Mutating a minibinder against a DUF2384 domain-containing protein

Target, a DUF2384 domain-containing protein: MSSAARASSAERPIARPAGEPSVTEMSAAGLRAFFNIARDWDLSADEQIVLLGSPGRSTFFKWKQAPQTARLGRDTLERLSLLLGIYKGLQILLPQAAAADAWIRRPNSAPPFGGRRALDRMLAGNISDLVAVRQYLDAMRGGWA

Starting binder: MKKKLGKNMSTKEIIKDFAEDIKELLKEVKKDGKFDKKTKERILKKIGKNLKDIIEYVEKLEK

Predicted starting complex, target first:
């Protein structure tokens, strides 16, 4: 009956009680940020689909068109979090935008990549692949540790 | 180094990690001398507007 709390949430999948909004809010915010980042990384739709955990194409385009309607599962939320962490690491390590945006496509001899691109590893499709890239970037920021 | 990356993180832990990455990135953007003005604006444009809902949620959790 009441559509209070947050604007326009009554007809959406999730009402806004105090304990629940985090999934819906992260879903929308994470997807919007991801699609902006994907444009700068020049990712194809197919590459974006893999990075998000291989949703069906219709689901992927619904998320792109209307991210506010998404309620993502744990796997997809975790992928979004890891991708933001990778983006964060790149901005911190590579202040020049062109270098930061190109890094995942550069062949990289470091052990996690073995001469291939970080993007190649990210596209292998497992969360552990995203973790490996994220941890590599975190380690480069930390130096010695 | 308190990491659970890839190790059965709950949804709440994932959201908290995501929010902390956002906060760290914004903190880095605020440092003078780290990024030039154009780069700061690019980062804020890319993620700042899109993260309003997450920022509000995180602020509620911090009490």
């Amino acid at each position: 009956m009441s559509s209070a709390a947050r604007a326009s949430s009554a007809e959406r999948p999730i009402a806004r009680p105090a304990g629940e909004p985090s999934v819906t809010e992260m879903s929308a915010a994470g997807l919007r940020a991801f699609f902006n980042i994907a444009r700068d990384w020049d990712l194809s739709a197919d590459e974006q689909i893999v990075l998000l955990g291989s949703p069906g194409r219709s689901t992927f385009f619904k998320w792109k068109q209307a991210p506010q309607t998404a309620r993502l599962g744990r796997d997809t939320l975790e992928r979004l979090s890891l991708l933001l962490g990778i983006y964060k690491g790149l901005q911190i390590l590579l202040p020049q935008a062109a270098a930061a945006d190109a890094w995942i496509r550069r062949p990289n001899s470091a052990p996690p990549f073995g001469g291939r691109r970080a993007l190649d590893r990210m596209l292998a499709g497992n969360i552990s692949d995203l973790v490996a890239v994220r941890q590599y970037l975190d380690a480069m920021r930390g130096g010695w540790a | 180094m308190k990491k659970k990356l890839g190790k059965n993180m709950s949804t709440k832990e994932i959201i908290k990690d995501f929010a902390e990455d956002i906060k760290e990135l914004l903190k880095e953007v605020k440092k003078d001398g780290k990024f030039d003005k154009k780069t700061k604006e690019r980062i804020l444009k890319k993620i700042g507007k899109n993260l309003k809902d997450i920022i509000e949620y995180v602020e509620k959790l911090e009490k």

All structures and effects on binding described here are computed predictions, not laboratory measurements.

1. What does F18R+L51M, one mutation in each binder helix, do to the starting design? Prediction: It binds much worse, with no reliable placement on the target. Binder F18 lay against target M26, G30, L80, S81 and L84, and L51 against target A29. Putting charged arginine into that largely nonpolar patch is the likely problem, although its effect cannot be separated from that of L51M. The starting sequence remains the working design.

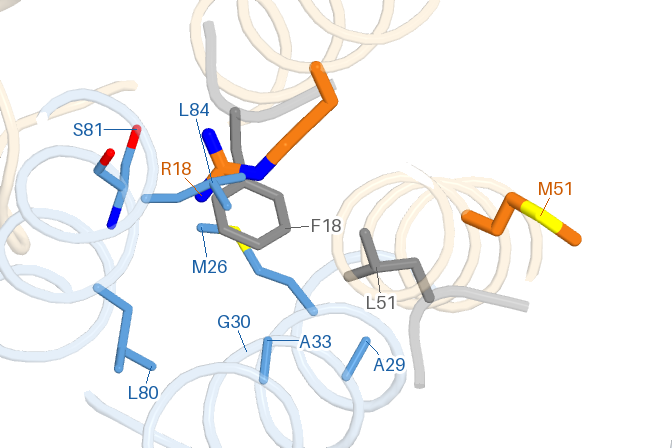
F18R+L51M overlaid on the earlier pose, with old side chains gray, new ones orange and target residues, including M26, A29 and L84, blue. The close-ups each come from a single predicted structure, whose polar contacts are dashed; only those that persist from model to model count as bonds in the text.

2. How does I15S+N50R+Y57F fare? Prediction: The variant ranks far lower, and its position is uncertain. Binder I15 touched target M26, N50 touched target R32, and Y57 had no consistent partner. Serine may give up useful nonpolar contact, while arginine at 50 would bring like charges together.

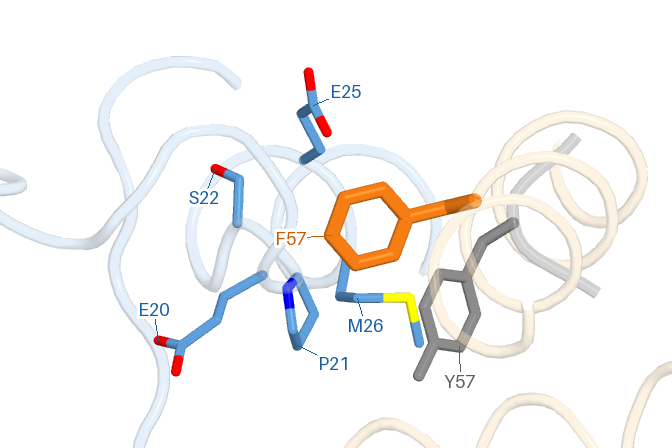
Y57F beside target E20, P21, S22, E25 and M26.

3. What follows from I14Y+F18K+D21F, all in the first helix? Prediction: Binding weakens greatly, and no dependable complex emerges. Binder I14 fitted among target M26, R74, L77 and E78, while D21 formed salt bridges with target K88 and R134. Rings could crowd either site, and lysine again brings a charge to the nonpolar surroundings of position 18.

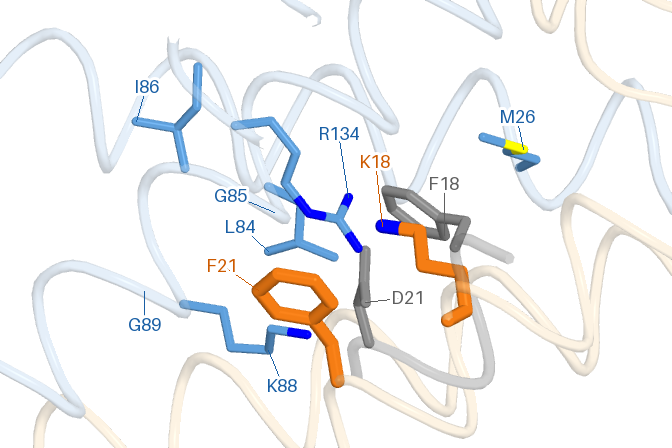
F18K+D21F overlaid on the earlier pose, near target M26, L84, K88 and R134.

4. How does E28D+L51N compare with the working design? Prediction: It ranks lower. The shorter D28 only grazes target I92, and N51 trades leucine's packing against target A29 for a glancing contact with A33. Binder K34 also loses its hydrogen bond to the backbone of target I92. New contact between binder I47 and target A33 apparently does not compensate.

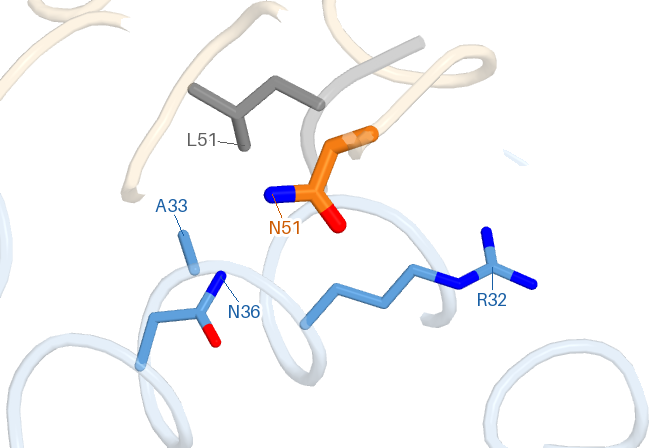
L51N near target R32, A33 and N36, with the old binder overlaid on the new pose.

5. What is the effect of N8Y+F18A? Prediction: Binding is about unchanged, and the variant is not adopted. Of phenylalanine's contacts, alanine keeps only target S81, while the loop residue Y8 rests against target R74, which asparagine hardly reached. The gain may offset the loss, or the large ring at binder position 18 may be dispensable.

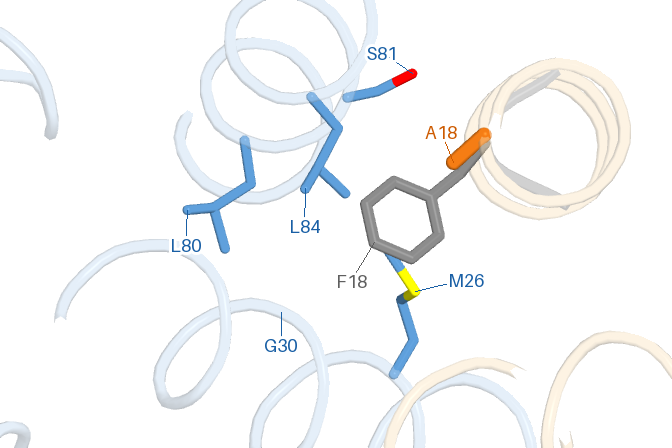
F18A among target M26, G30, L80, S81 and L84.

6. Where does F18L+L25K+R42H rank? Prediction: Far lower, without a trustworthy binding arrangement. Binder L25 lay against target Y87, K88 and Q91, so lysine would sit beside another positive charge. Histidine is unlikely to reproduce the salt bridge from binder R42 to target D101. With these mutations alongside it, F18L cannot be judged by itself.

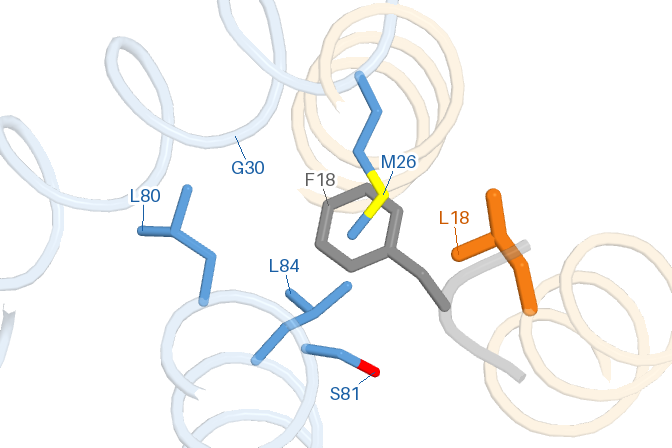
F18L overlaid on the earlier pose, among target M26, S81 and L84.

7. What happens with I14Y+K34V+R42Q? Prediction: The variant binds much worse and cannot be placed with confidence. Binder K34 hydrogen-bonded to the backbone of target I92, which a valine side chain cannot do. Glutamine removes the charge that paired with target D101, and tyrosine may be too bulky at 14. Any of these could contribute.

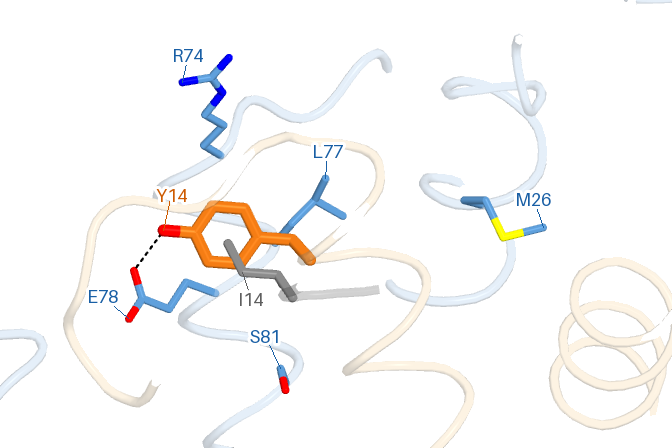
I14Y among target M26, R74, L77, E78 and S81.

8. How does K3E+F35W+R42K affect binding? Prediction: It weakens binding sharply, leaving the pose unresolved. Binder K3 had no regular target contact, but F35 leaned on target Q91 and P95, and R42 linked target Q91, A97 and D101. Seemingly conservative swaps may matter here: tryptophan needs more room, and lysine lacks arginine's spread of hydrogen-bond donors.

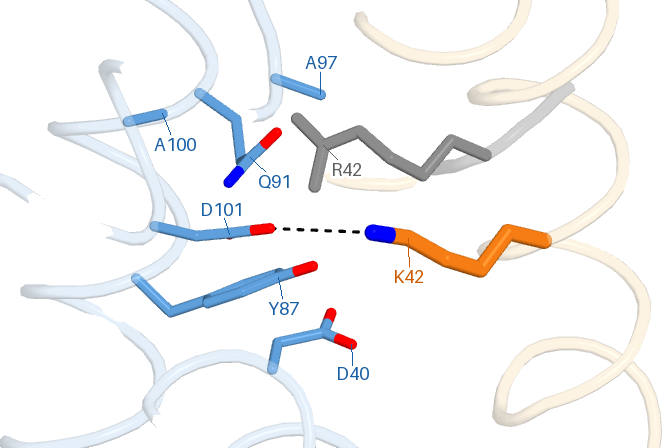
R42K near target D40, Q91, A97 and D101.

9. What does D21I+K46Q do? Prediction: It strengthens binding and becomes the working design. Binder I21 gives up the salt bridges to target K88 and R134 but packs against both, along with L84 and G85. The long hydrocarbon stems of lysine and arginine can suit a nonpolar neighbor. Binder Q46 replaces a salt bridge to target D40 with hydrogen bonds to D40 and Y87. Either mutation, or both, could account for the gain.

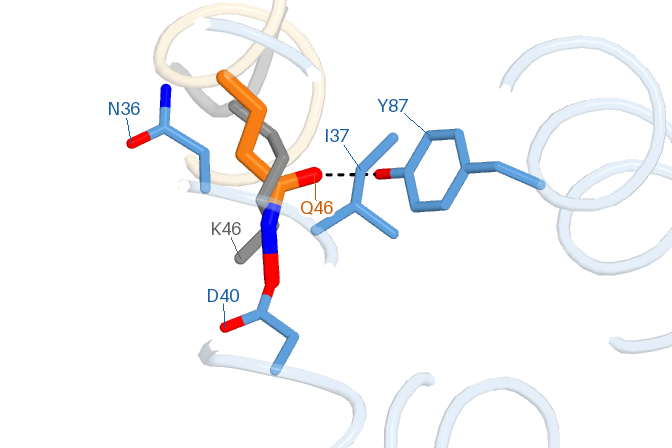
K46Q beside target N36, I37, D40 and Y87.

10. What comes of I22F+L25F in the first helix? Prediction: The variant ranks far lower, with no credible docking. Binder I22 only brushed target L84, while L25 already fitted against target Y87, K88 and Q91. The rigid rings may hold the helix away from this surface.

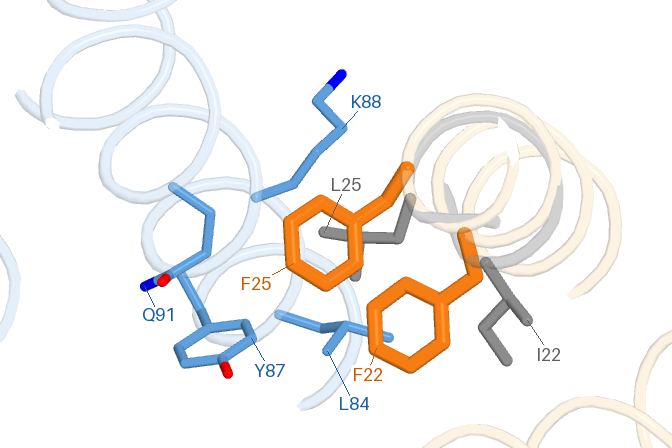
I22F+L25F overlaid on the earlier pose, near target L84, Y87, K88 and Q91.

11. How does T11S+R42Y+I54K perform? Prediction: It binds much worse, and the complex is poorly defined. Binder T11 and I54 made only marginal contacts, whereas R42 formed salt bridges with target D40 and D101. Losing that charge is a plausible cause, though lysine near target A29 may also be unfavorable.

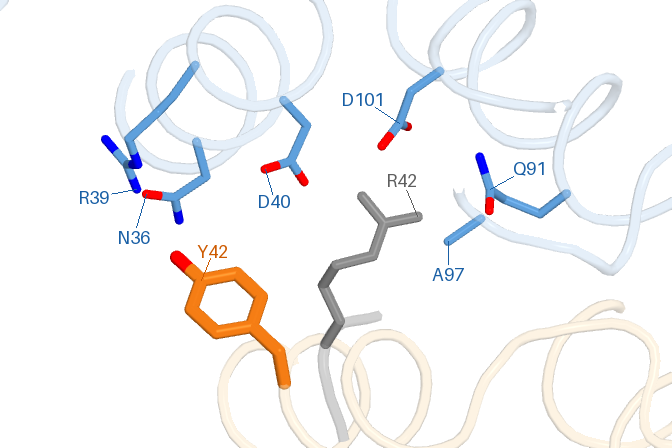
R42Y overlaid on the earlier pose, near target D40, Q91 and D101.

12. What is the outcome of I22V+N50D? Prediction: Binding is much weaker. Binder D50 gains a salt bridge to target R32 but loses contact with A29, and V22 skims target L84 as isoleucine did. Binder K34 moves from target I92 to Q91, which binder L25 no longer touches. These changes do not readily explain so large a drop.

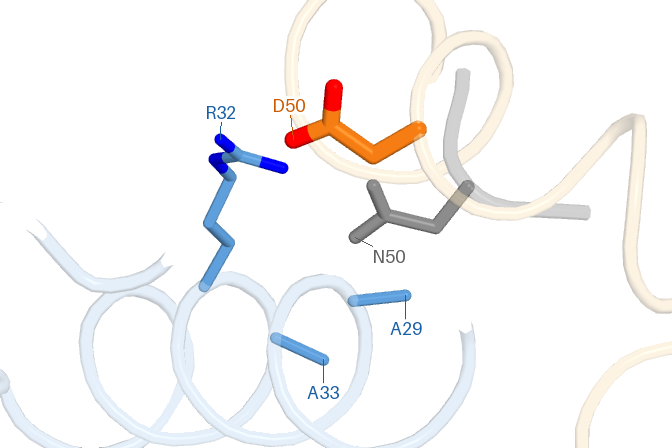
N50D beside target A29, R32 and A33.

13. Where does F18L+A19I rank? Prediction: Far higher, making it the working design. Binder L18 keeps contact with target M26, S81 and L84 while losing G30, and I19 reaches target P21, where alanine had no stable contact. Binder I15 and I54 also settle against target V23 and M26, respectively. Broader nonpolar coverage probably helps, though neither mutation is tested alone.

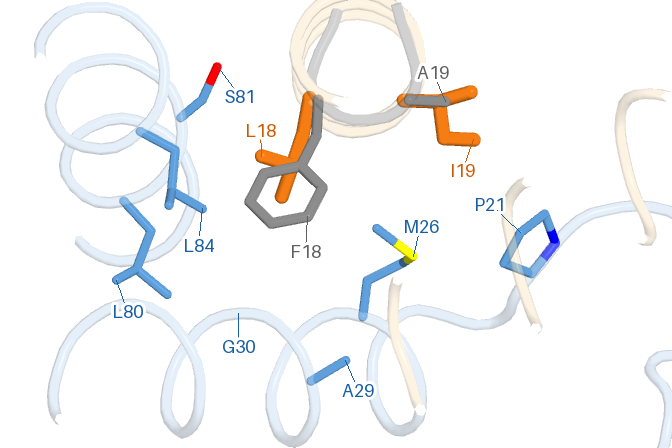
F18L+A19I near target P21, M26, S81 and L84.

14. What follows from I19A+L51F+L61K? Prediction: The variant binds much worse. Binder positions 19 and 61 let go of target loop residues P21 and G19, and binder N50 loses a hydrogen bond to target R32. F51 touches more than leucine did, spanning target A29, G30, A33 and L84. The loop contacts may be worth more, or the ring may fit poorly.

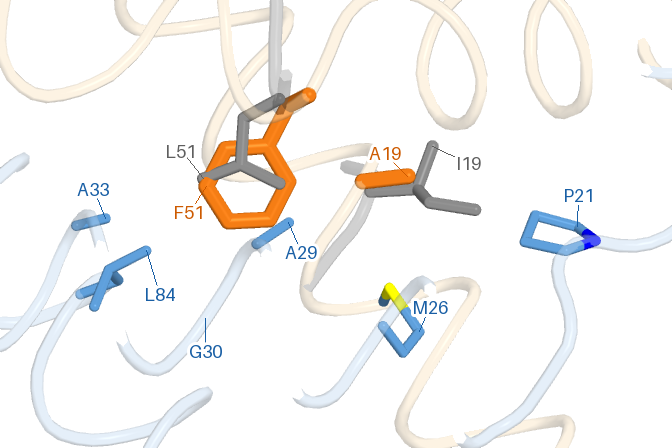
I19A+L51F near target P21, A29, A33 and L84.

15. How does E28M+F35Y fare? Prediction: It weakens binding greatly. Binder M28 lies against target Q91 and I92, while Y35 retains target P95 and hydrogen-bonds to the Q91 backbone. Binder E24 loses its salt bridge to target R141, but the contacts offer no clear reason for the size of the setback.

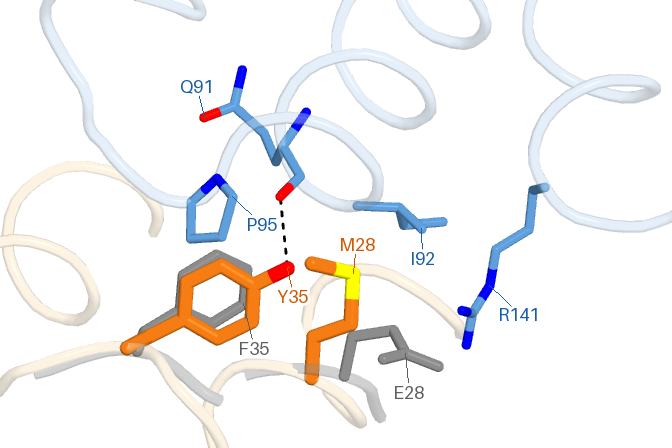
E28M+F35Y beside target Q91, I92, P95 and R141.

16. What happens with T11I+L18M+Q46R? Prediction: The variant binds better and is carried forward. Binder I11 nestles against target V23, R74 and L77, which threonine scarcely met, and M18 keeps leucine's partners. R46 forms salt bridges with target D40 and D101 and a hydrogen bond with Q91, much as binder R42 did in earlier designs. Fuller packing and charge pairing may both help, but the pose also shifts, so credit is hard to assign.

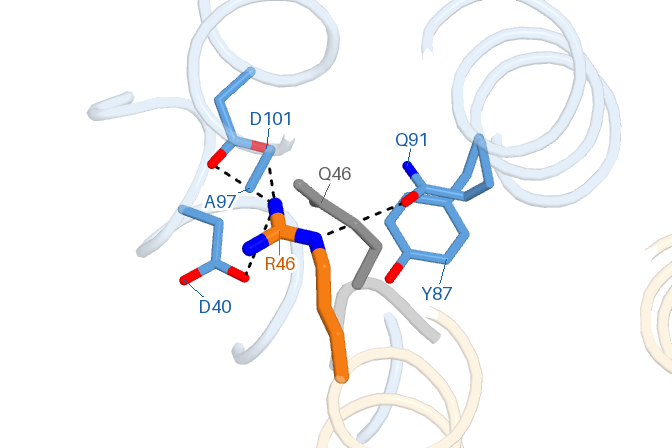
Q46R near target D40, Q91 and D101, with the old binder overlaid on the new pose.

17. What is the effect of M18F+N50D? Prediction: It ranks lower. Binder F18 regains target G30 and L80, but the pose moves and binder I11 leaves target V23 and L77. D50 pairs with target R32 at the expense of asparagine's hydrogen bonds to target N36, D40 and Y87. As in variant 12, that salt bridge seems insufficient to cover the accompanying losses.

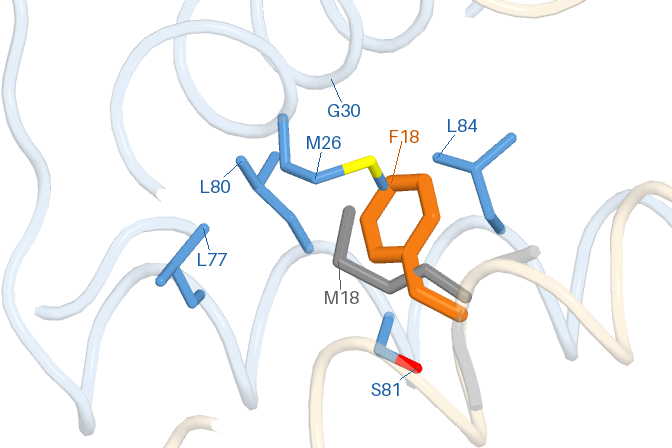
M18F among target M26, G30, L80 and L84.

18. How does D17L+I43Q compare with the working design? Prediction: It ranks about level and is not kept. Binder L17 loses aspartate's hydrogen bond to target S81, while Q43 adds hydrogen bonding to target Q91 and stays against P95. These effects may cancel, or both may be small.

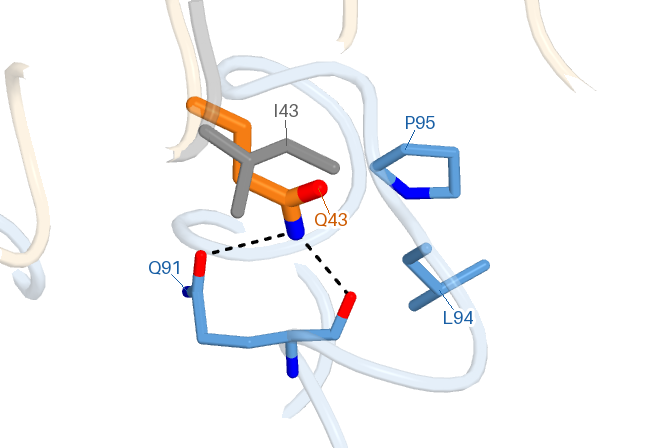
I43Q beside target Q91, L94 and P95.

The best design overall is variant 16. It carries T11I+F18M+A19I+D21I+K46R and is predicted to bind far better than the start.

Final binder: MKKKLGKNMSIKEIIKDMIEIIKELLKEVKKDGKFDKKTKERILKRIGKNLKDIIEYVEKLEK

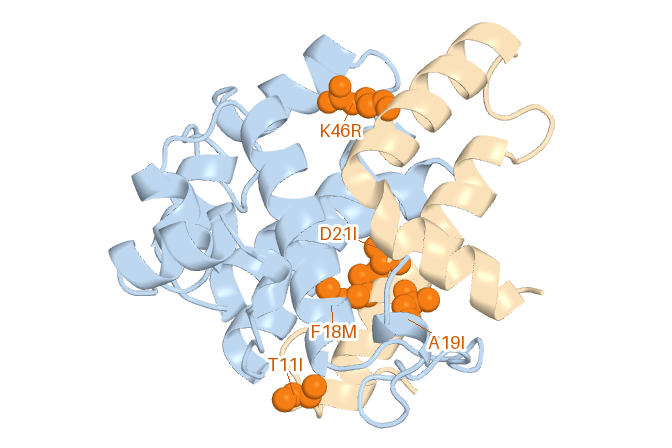
The whole final complex, with the target pale blue, the binder pale orange and side chains that differ from the start as orange spheres.

The predictions favor a broad nonpolar face on the binder's first helix. Isoleucines at 11, 14, 15 and 19 cover target P21, V23, M26 and L77, while leucine or methionine at 18 sits between target M26 and L84. Binder I21, I22 and L25 continue this strip across target L84, K88 and I92, and F35 and I43 meet target P95. On the second helix, I54, Y57 and L61 add coverage between target G19 and A29.

Polar side chains are favored around that strip: arginine at binder position 46 for target D40 and D101, asparagine at 50 for target N36, D40 and Y87, and glutamates at 24 and 28 for target K88 and R141.

Because mutations always come in groups, the things to avoid are inferences. The predictions disfavor variants with a positive charge at binder position 18, aromatic rings at 14, 22 or 25, a larger ring at 35, a charge at 50, replacement of R42, or lost contact with the target loop around P21. An added salt bridge or hydrogen bond does not by itself ensure stronger predicted binding.